Nanobody mutations against a Bacillus HicB antitoxin

The target is a HicB family antitoxin from a Bacillus type II toxin-antitoxin system.

Target sequence: MAKYFNNKDLKRINRFSLSYMYPVIFDYNNDGILVFFPDLPGVFTYGHDEEHSFFNAREALGLHLFGLEQDQESIPLPSRLYEIKLKSNQATSLVDVDMSLIRNQAKSLIY

Starting nanobody, numbered sequentially along the chain: EVQLVESGGGLVQPGGSLRLSCAASGFTLSDAAMAWFRQAPGKEREGVSGIITGPGITYYADSVKGRFTISSDNAKNTVYLQMNSLRPEDTAVYYCARTKYDGVITVWSRGMAYWGKGTLVTVSS

This is the structural model for those sequences.
Amino acid sequence: MAKYFNNKDLKRINRFSLSYMYPVIFDYNNDGILVFFPDLPGVFTYGHDEEHSFFNAREALGLHLFGLEQDQESIPLPSRLYEIKLKSNQATSLVDVDMSLIRNQAKSLIY
Amino acid sequence: EVQLVESGGGLVQPGGSLRLSCAASGFTLSDAAMAWFRQAPGKEREGVSGIITGPGITYYADSVKGRFTISSDNAKNTVYLQMNSLRPEDTAVYYCARTKYDGVITVWSRGMAYWGKGTLVTVSS
Repeated sequence: MAKYFNNKDLKRINRFSLSYMYPVIFDYNNDGILVFFPDLPGVFTYGHDEEHSFFNAREALGLHLFGLEQDQESIPLPSRLYEIKLKSNQATSLVDVDMSLIRNQAKSLIY
Repeated sequence: EVQLVESGGGLVQPGGSLRLSCAASGFTLSDAAMAWFRQAPGKEREGVSGIITGPGITYYADSVKGRFTISSDNAKNTVYLQMNSLRPEDTAVYYCARTKYDGVITVWSRGMAYWGKGTLVTVSS
């Protein structure tokens, strides 16, 4: 009788996705929203409104973290929302990204 | 065909200034995310500055903040990097690049779709 998992089935259940969740700062100004991550310096994007900004933030987050993975760099721990200090024209949100989607798309971006 | 051609590099003394130009062709600088990278001898290529040309949003690496200014002239299809108060550690080949993701500035060099051939900046006494 077998009382252990089938290792072939476990290897075929390779649908784990590394999800990351980082706080983002939306910096509101007259021309739109500057978007940056307090824990990830050098990553910026922009949006016309909050929906556009959130979409761009997710793309920027995923691509930057993918780059850190490819370069075998350590990935900074995300700050907690309550630790984020905001100016009067700023708001914060959490942004999540599914790295399996980013890795599949990046095949066409990296030759 | 997209091309990026850098110019303006050269030899300069510490404390001096240079202005780099990146002439773009094959696309219009209306809503592009453009960046300057540099690579010093024996070092990895690193992001220096970026611009989203439509809204004029800019980014600077900490090592160049207050000394370097990125700008664009969309009518001339050209991006500039004004480099002031140059130091010997600014010696590098400087590259202009366009990101794959319009509207996203990143320091990750593999996130670039197109690169120029580079222009050498040497800061030495």

All structures and binding outcomes here are predictions from modelled complexes, and none was measured.

1. The mutant G54R/Y59R/Y101G lowered predicted affinity relative to the starting nanobody and could not be placed reliably on the target. In the starting binder, CDR2 residue G54 had no steady contact, but its neighbour Y59 lay against target G42 and F44, and Y101 in CDR3 covered target L63 and L109. Removing both aromatic rings plausibly cost nonpolar contact, so the starting design remained the running best.

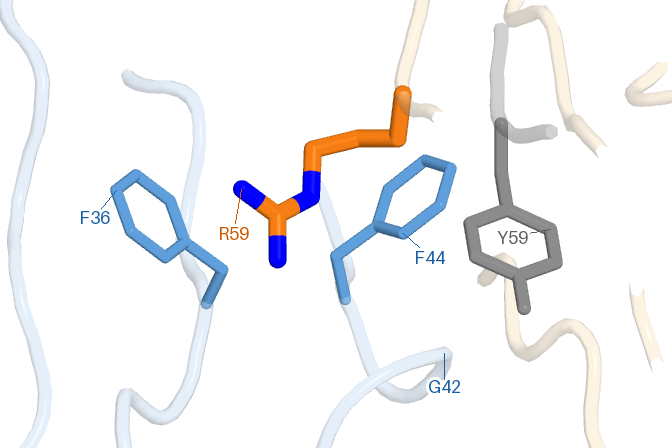
Y59R near target F36, G42 and F44, with the old side chain gray, the new one orange and target residues blue. Each close-up shows one of several predicted models, with close polar atoms joined by dashes; the text follows the consensus of the predictions, so the two can differ.

2. With Y101W/V107K, predicted affinity was about unchanged, and the mutant was set aside. Tryptophan offered a larger ring where tyrosine had met target L63 and L109, while lysine put a charge where valine had touched target G42. The modelled placement was too uncertain to show what either new side chain did.

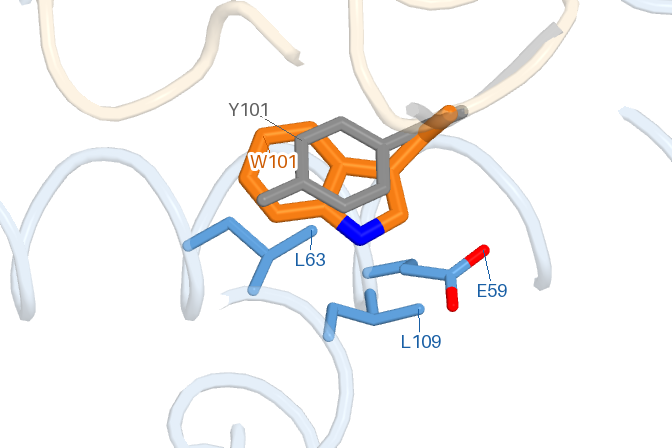
Y101W with target E59, L63 and L109.

3. Y59R/I105H/W108R left the modelled interaction about as strong as before and was not kept. Binder R59 still touched target F44 but no longer G42. In CDR3, H105 preserved the backbone hydrogen bond to target F44 and also rested against that residue. R108 exchanged tryptophan's contacts with target F66 and G67 for contact with H64 and salt bridges to D71 and E73. Benefits in CDR3 may have been offset by losing the tyrosine.

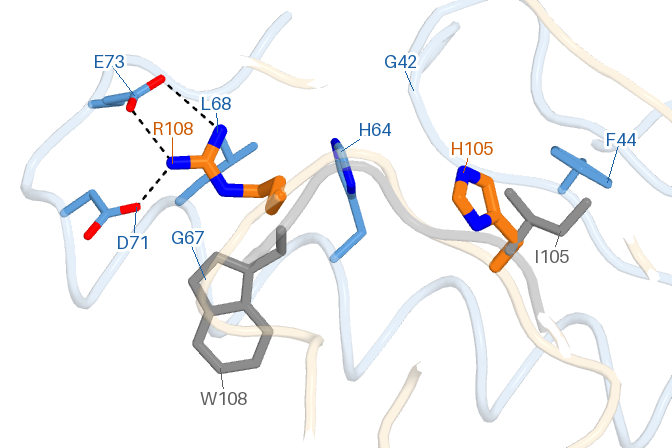
W108R and I105H with target G42, F44, H64, D71 and E73.

4. K100I/I105H/W108R produced a large predicted gain and became the running best. In CDR3, K100 had only grazed target L109 and I110, whereas isoleucine settled against L63, A106 and L109, a nonpolar patch that should suit it better than a charged side chain. Binder H105 again met target F44, and R108 lay along target H64 and G67 while pairing with the acidic D71 and E73. The pose shifted, bringing binder I57 to target F44 and binder Y101 to target E59 and I102. Compared with mutant 3, this one both gained I100 and retained Y59, so either could account for the difference.

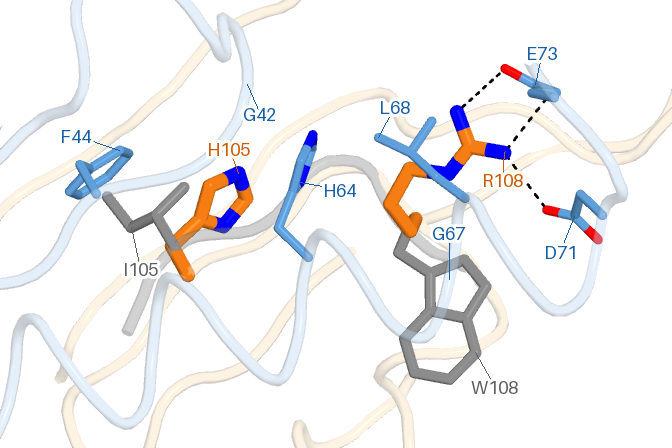
W108R and I105H with target F44, H64, G67, D71 and E73.

5. G54R/V104L/T106G made the modelled interaction much weaker, with no dependable pose, and was dropped. In the running best's CDR3, V104 sat against target A60, while T106 touched target L63 and hydrogen bonded to H64. Leucine may have been too long for the first site, and glycine left no side chain for the second. Position 54 had no steady contact to lose.

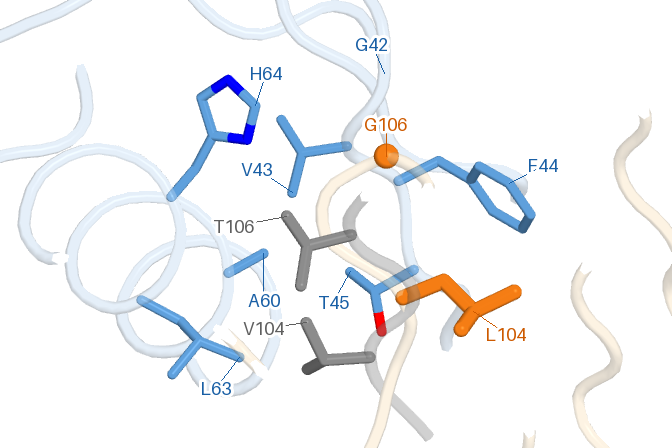
V104L and T106G laid onto the earlier design's pose, near target F44, A60, L63 and H64.

6. For I52L/P55A/G103S, predicted affinity increased, and all three mutations were carried forward. In CDR2, L52 touched only target F44, where isoleucine had also reached T45 and Y46, and A55 met target Y46 as proline had. In CDR3, S103 kept glycine's backbone hydrogen bond to target T45. These contacts did not explain the gain, though serine may have restrained a flexible loop.

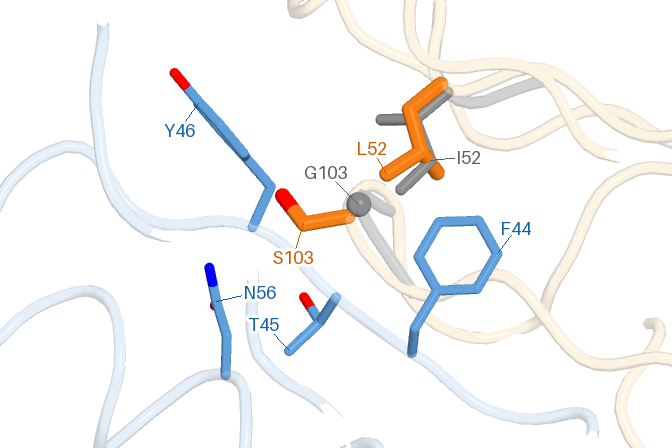
I52L and G103S with target F44, T45, Y46 and N56.

7. V104L/T106G brought a large predicted loss and was discarded. Binder V104 had nestled against target E59, A60 and L63, while T106 made only light contact in this model. In the mutant's shifted pose, L104 touched target F44 and bonded to its backbone, and G106 bonded to the backbone of target G42. The hydrogen bond to target T45 passed from binder S103 to D102, suggesting that CDR3 had slipped along the target's strand. Binder I57 also lost target Y46, and binder Y59 lost target F44. The pair was thus unfavorable even without G54R.

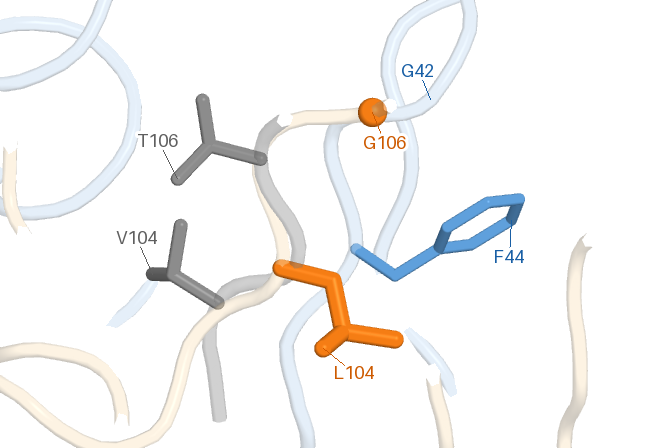
V104L and T106G near target G42 and F44, with the old binder laid onto the new pose.

8. Predicted affinity decreased with G54R/D102N, leaving the running best in place. Neither position 54 in CDR2 nor 102 in CDR3 touched the target steadily before or after, so the contacts offered no explanation. An effect on loop shape or overall charge was possible.

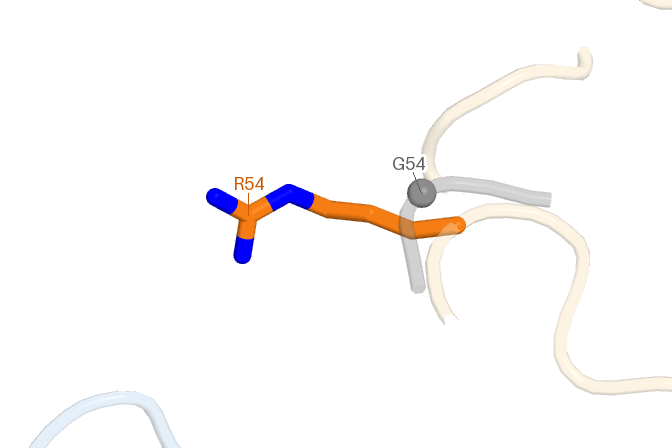
G54R, with no target residue close enough to be drawn.

9. V104H/H105F/R108N was predicted to bind much more weakly and was not retained. Binder H104 hydrogen bonded to target T45 and E59 and touched N56 and A60, but gave up valine's contact with L63. F105 kept the backbone bond to target F44 and also reached G42. N108 touched target G67 and hydrogen bonded to D71, but lacked arginine's salt bridges and its contacts with H64 and L68. Binder I100 lost target L63 as well. The new hydrogen bonds apparently could not replace the lost charge pairing and nonpolar contact.

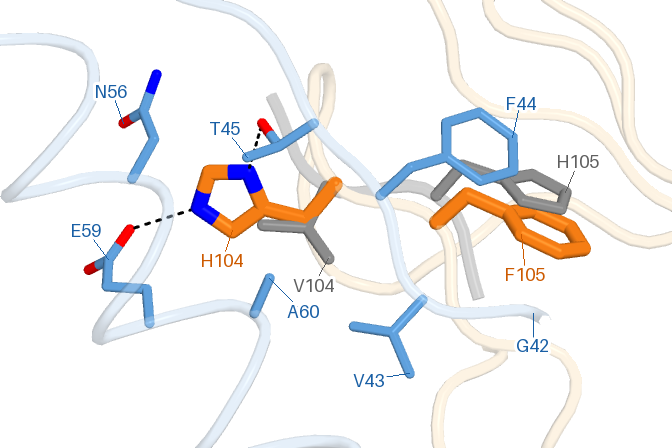
V104H and H105F with target F44, T45, N56, E59 and A60.

10. G111S/A113T weakened the modelled interaction sharply and was dropped. Late in CDR3, G111 had brushed target L63 and A113 had rested against target L109, but neither replacement made steady contact. Although binder R108 gained a hydrogen bond to the target G67 backbone, I100 lost target L63, and Y101 lost target E59 and its hydrogen bond to Q105. The larger, more polar residues may have disturbed how the loop presented its nonpolar face.

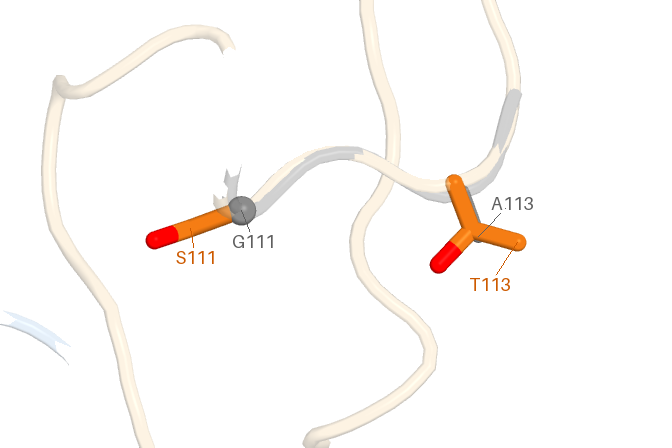
A113T and G111S, with the old binder laid onto the new pose and no target residue close enough to be drawn.

11. I100L/V107M gave no clear change in predicted affinity, so the running best stood. Binder L100 covered target L63, A106 and L109, much the same patch as isoleucine. M107 only skimmed target G42 and lost valine's backbone hydrogen bond there. Elsewhere, binder S103 gained a hydrogen bond to target N56, while R108 lost target G67. These small changes may have balanced out.

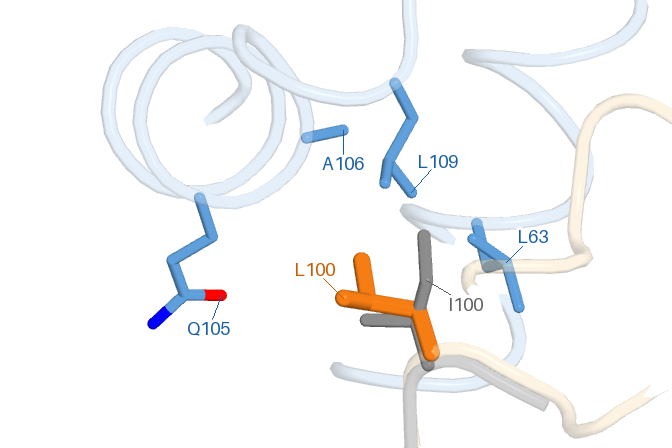
I100L with target L63, Q105, A106 and L109.

12. With T106K/V107N, predicted affinity fell steeply, no reliable pose emerged, and the mutant was discarded. Binder T106 had sat close to target G42, V43, L63 and H64, where a long, charged lysine may not have fitted. V107 had lain against target G42 and bonded to its backbone, an arrangement that asparagine might have supported less well.

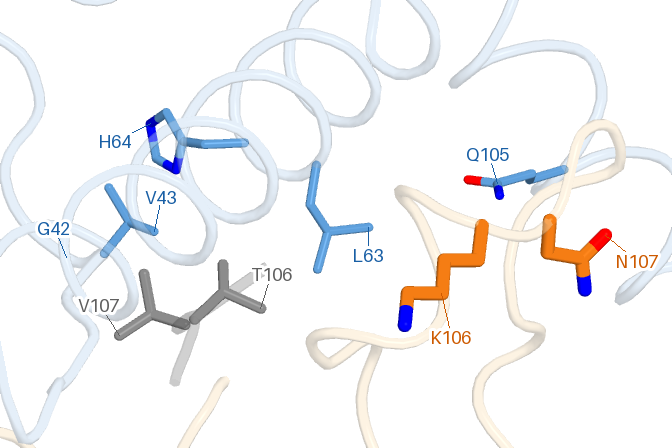
T106K and V107N laid onto the earlier design's pose, near target G42, V43, L63 and H64.

13. V107T/R110H strengthened the modelled interaction and became the running best. Threonine, branched and sized like valine, preserved both the contact and the backbone hydrogen bond with target G42. In CDR3, R110 had run along target G67, Q70 and D71, forming a salt bridge with D71. Histidine instead met F66 and Q70 and hydrogen bonded to D71. Its ring against F66 may have compensated for the salt bridge, but neither mutation was tried alone.

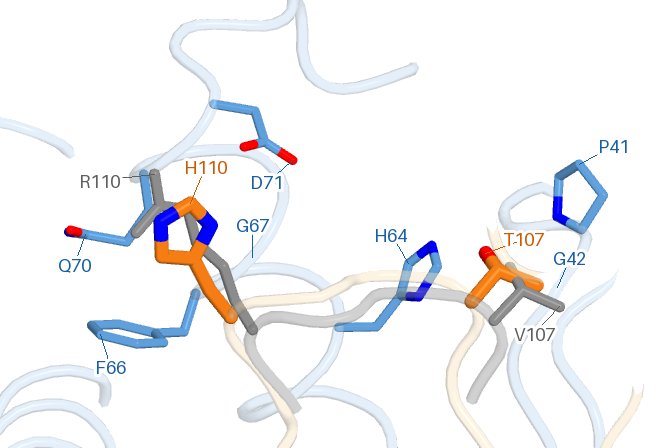
R110H and V107T with target G42, F66, G67, Q70 and D71.

14. A55V/Y59G/T107R led to a large predicted loss and an uncertain placement, and was not kept. Valine added bulk where binder A55 met target Y46, glycine removed the ring that had rested against target F44, and arginine replaced the compact threonine beside target G42. Any of these could have unseated the binder.

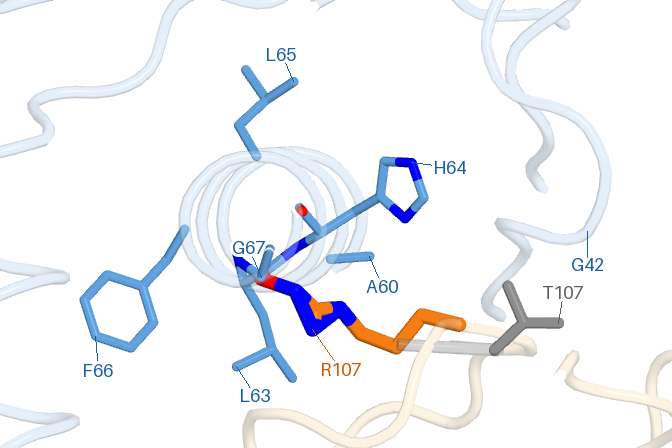
T107R with target G42, A60, L63, H64 and G67.

15. I100M/S103Y/G111I decreased predicted affinity greatly, leaving the running best unchanged. Binder Y103 kept the backbone bond to target T45, touched N56 and E59, and hydrogen bonded to E59, while I111 pressed against target L63. However, M100 retained only target L109, losing L63 and A106. Binder V104 lost target E59, and T106 traded target L63 for V43. The added bulk may have displaced residues that were already well seated.

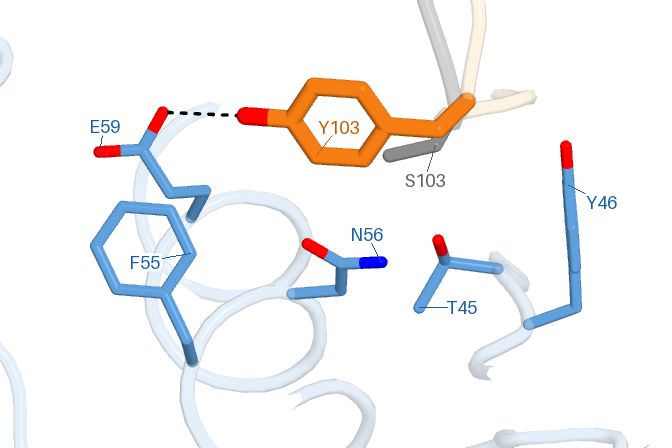
S103Y with target T45, Y46, N56 and E59.

16. For Y59Q/T99W/T107I, the modelled interaction became far weaker, without a trustworthy pose, and the mutant was dropped. Glutamine removed the binder's ring from target F44. Tryptophan greatly enlarged CDR3 position 99, which had only brushed target L63, and isoleucine added bulk beside target G42. Lost aromatic contact and crowding were both plausible causes.

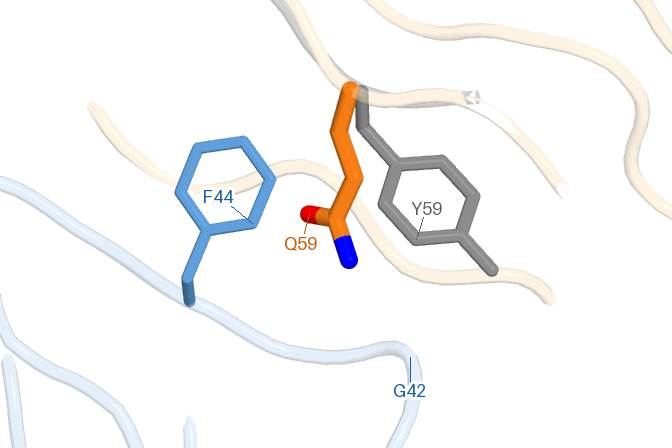
Y59Q laid onto the earlier design's pose, near target G42 and F44.

The best design overall was mutant 13, carrying I52L/P55A/K100I/G103S/I105H/V107T/W108R/R110H. It had a confidently modelled interface and a large predicted gain over the start.

Final sequence: EVQLVESGGGLVQPGGSLRLSCAASGFTLSDAAMAWFRQAPGKEREGVSGILTGAGITYYADSVKGRFTISSDNAKNTVYLQMNSLRPEDTAVYYCARTIYDSVHTTRSHGMAYWGKGTLVTVSS

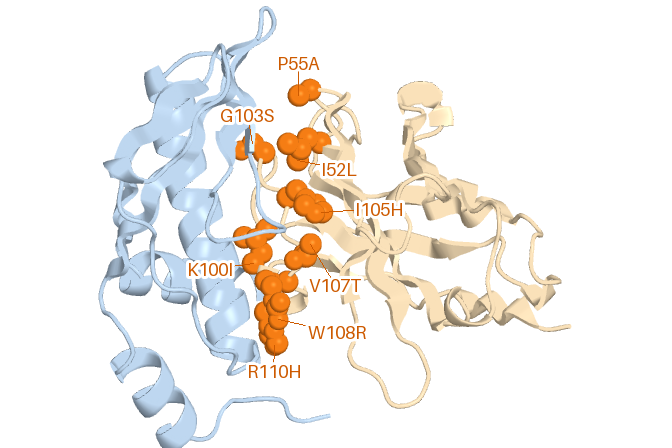
The whole final complex, with the target pale blue, the binder pale orange and side chains that differ from the start as orange spheres.

The predictions favor a CDR3 whose backbone hydrogen bonds to target T45, F44 and G42 through positions 103, 105 and 107, best represented here by serine, histidine and threonine. They favor isoleucine or leucine at binder 100 and tyrosine at 101 over the nonpolar patch around target L63, with compact V104 and T106 beside target A60, L63 and H64. Binder R108 suits the acidic target pair D71 and E73, and H110 suits target F66 and D71. In CDR2, L52, A55, I57 and Y59 supply nonpolar cover for target F44 and Y46.

The predictions argue against V104L/T106G, enlarging binder G111, replacing Y59 and introducing G54R, and long side chains at 107 never came with a gain. Because mutations were always combined, these preferences are firmer for the combinations than for any single residue.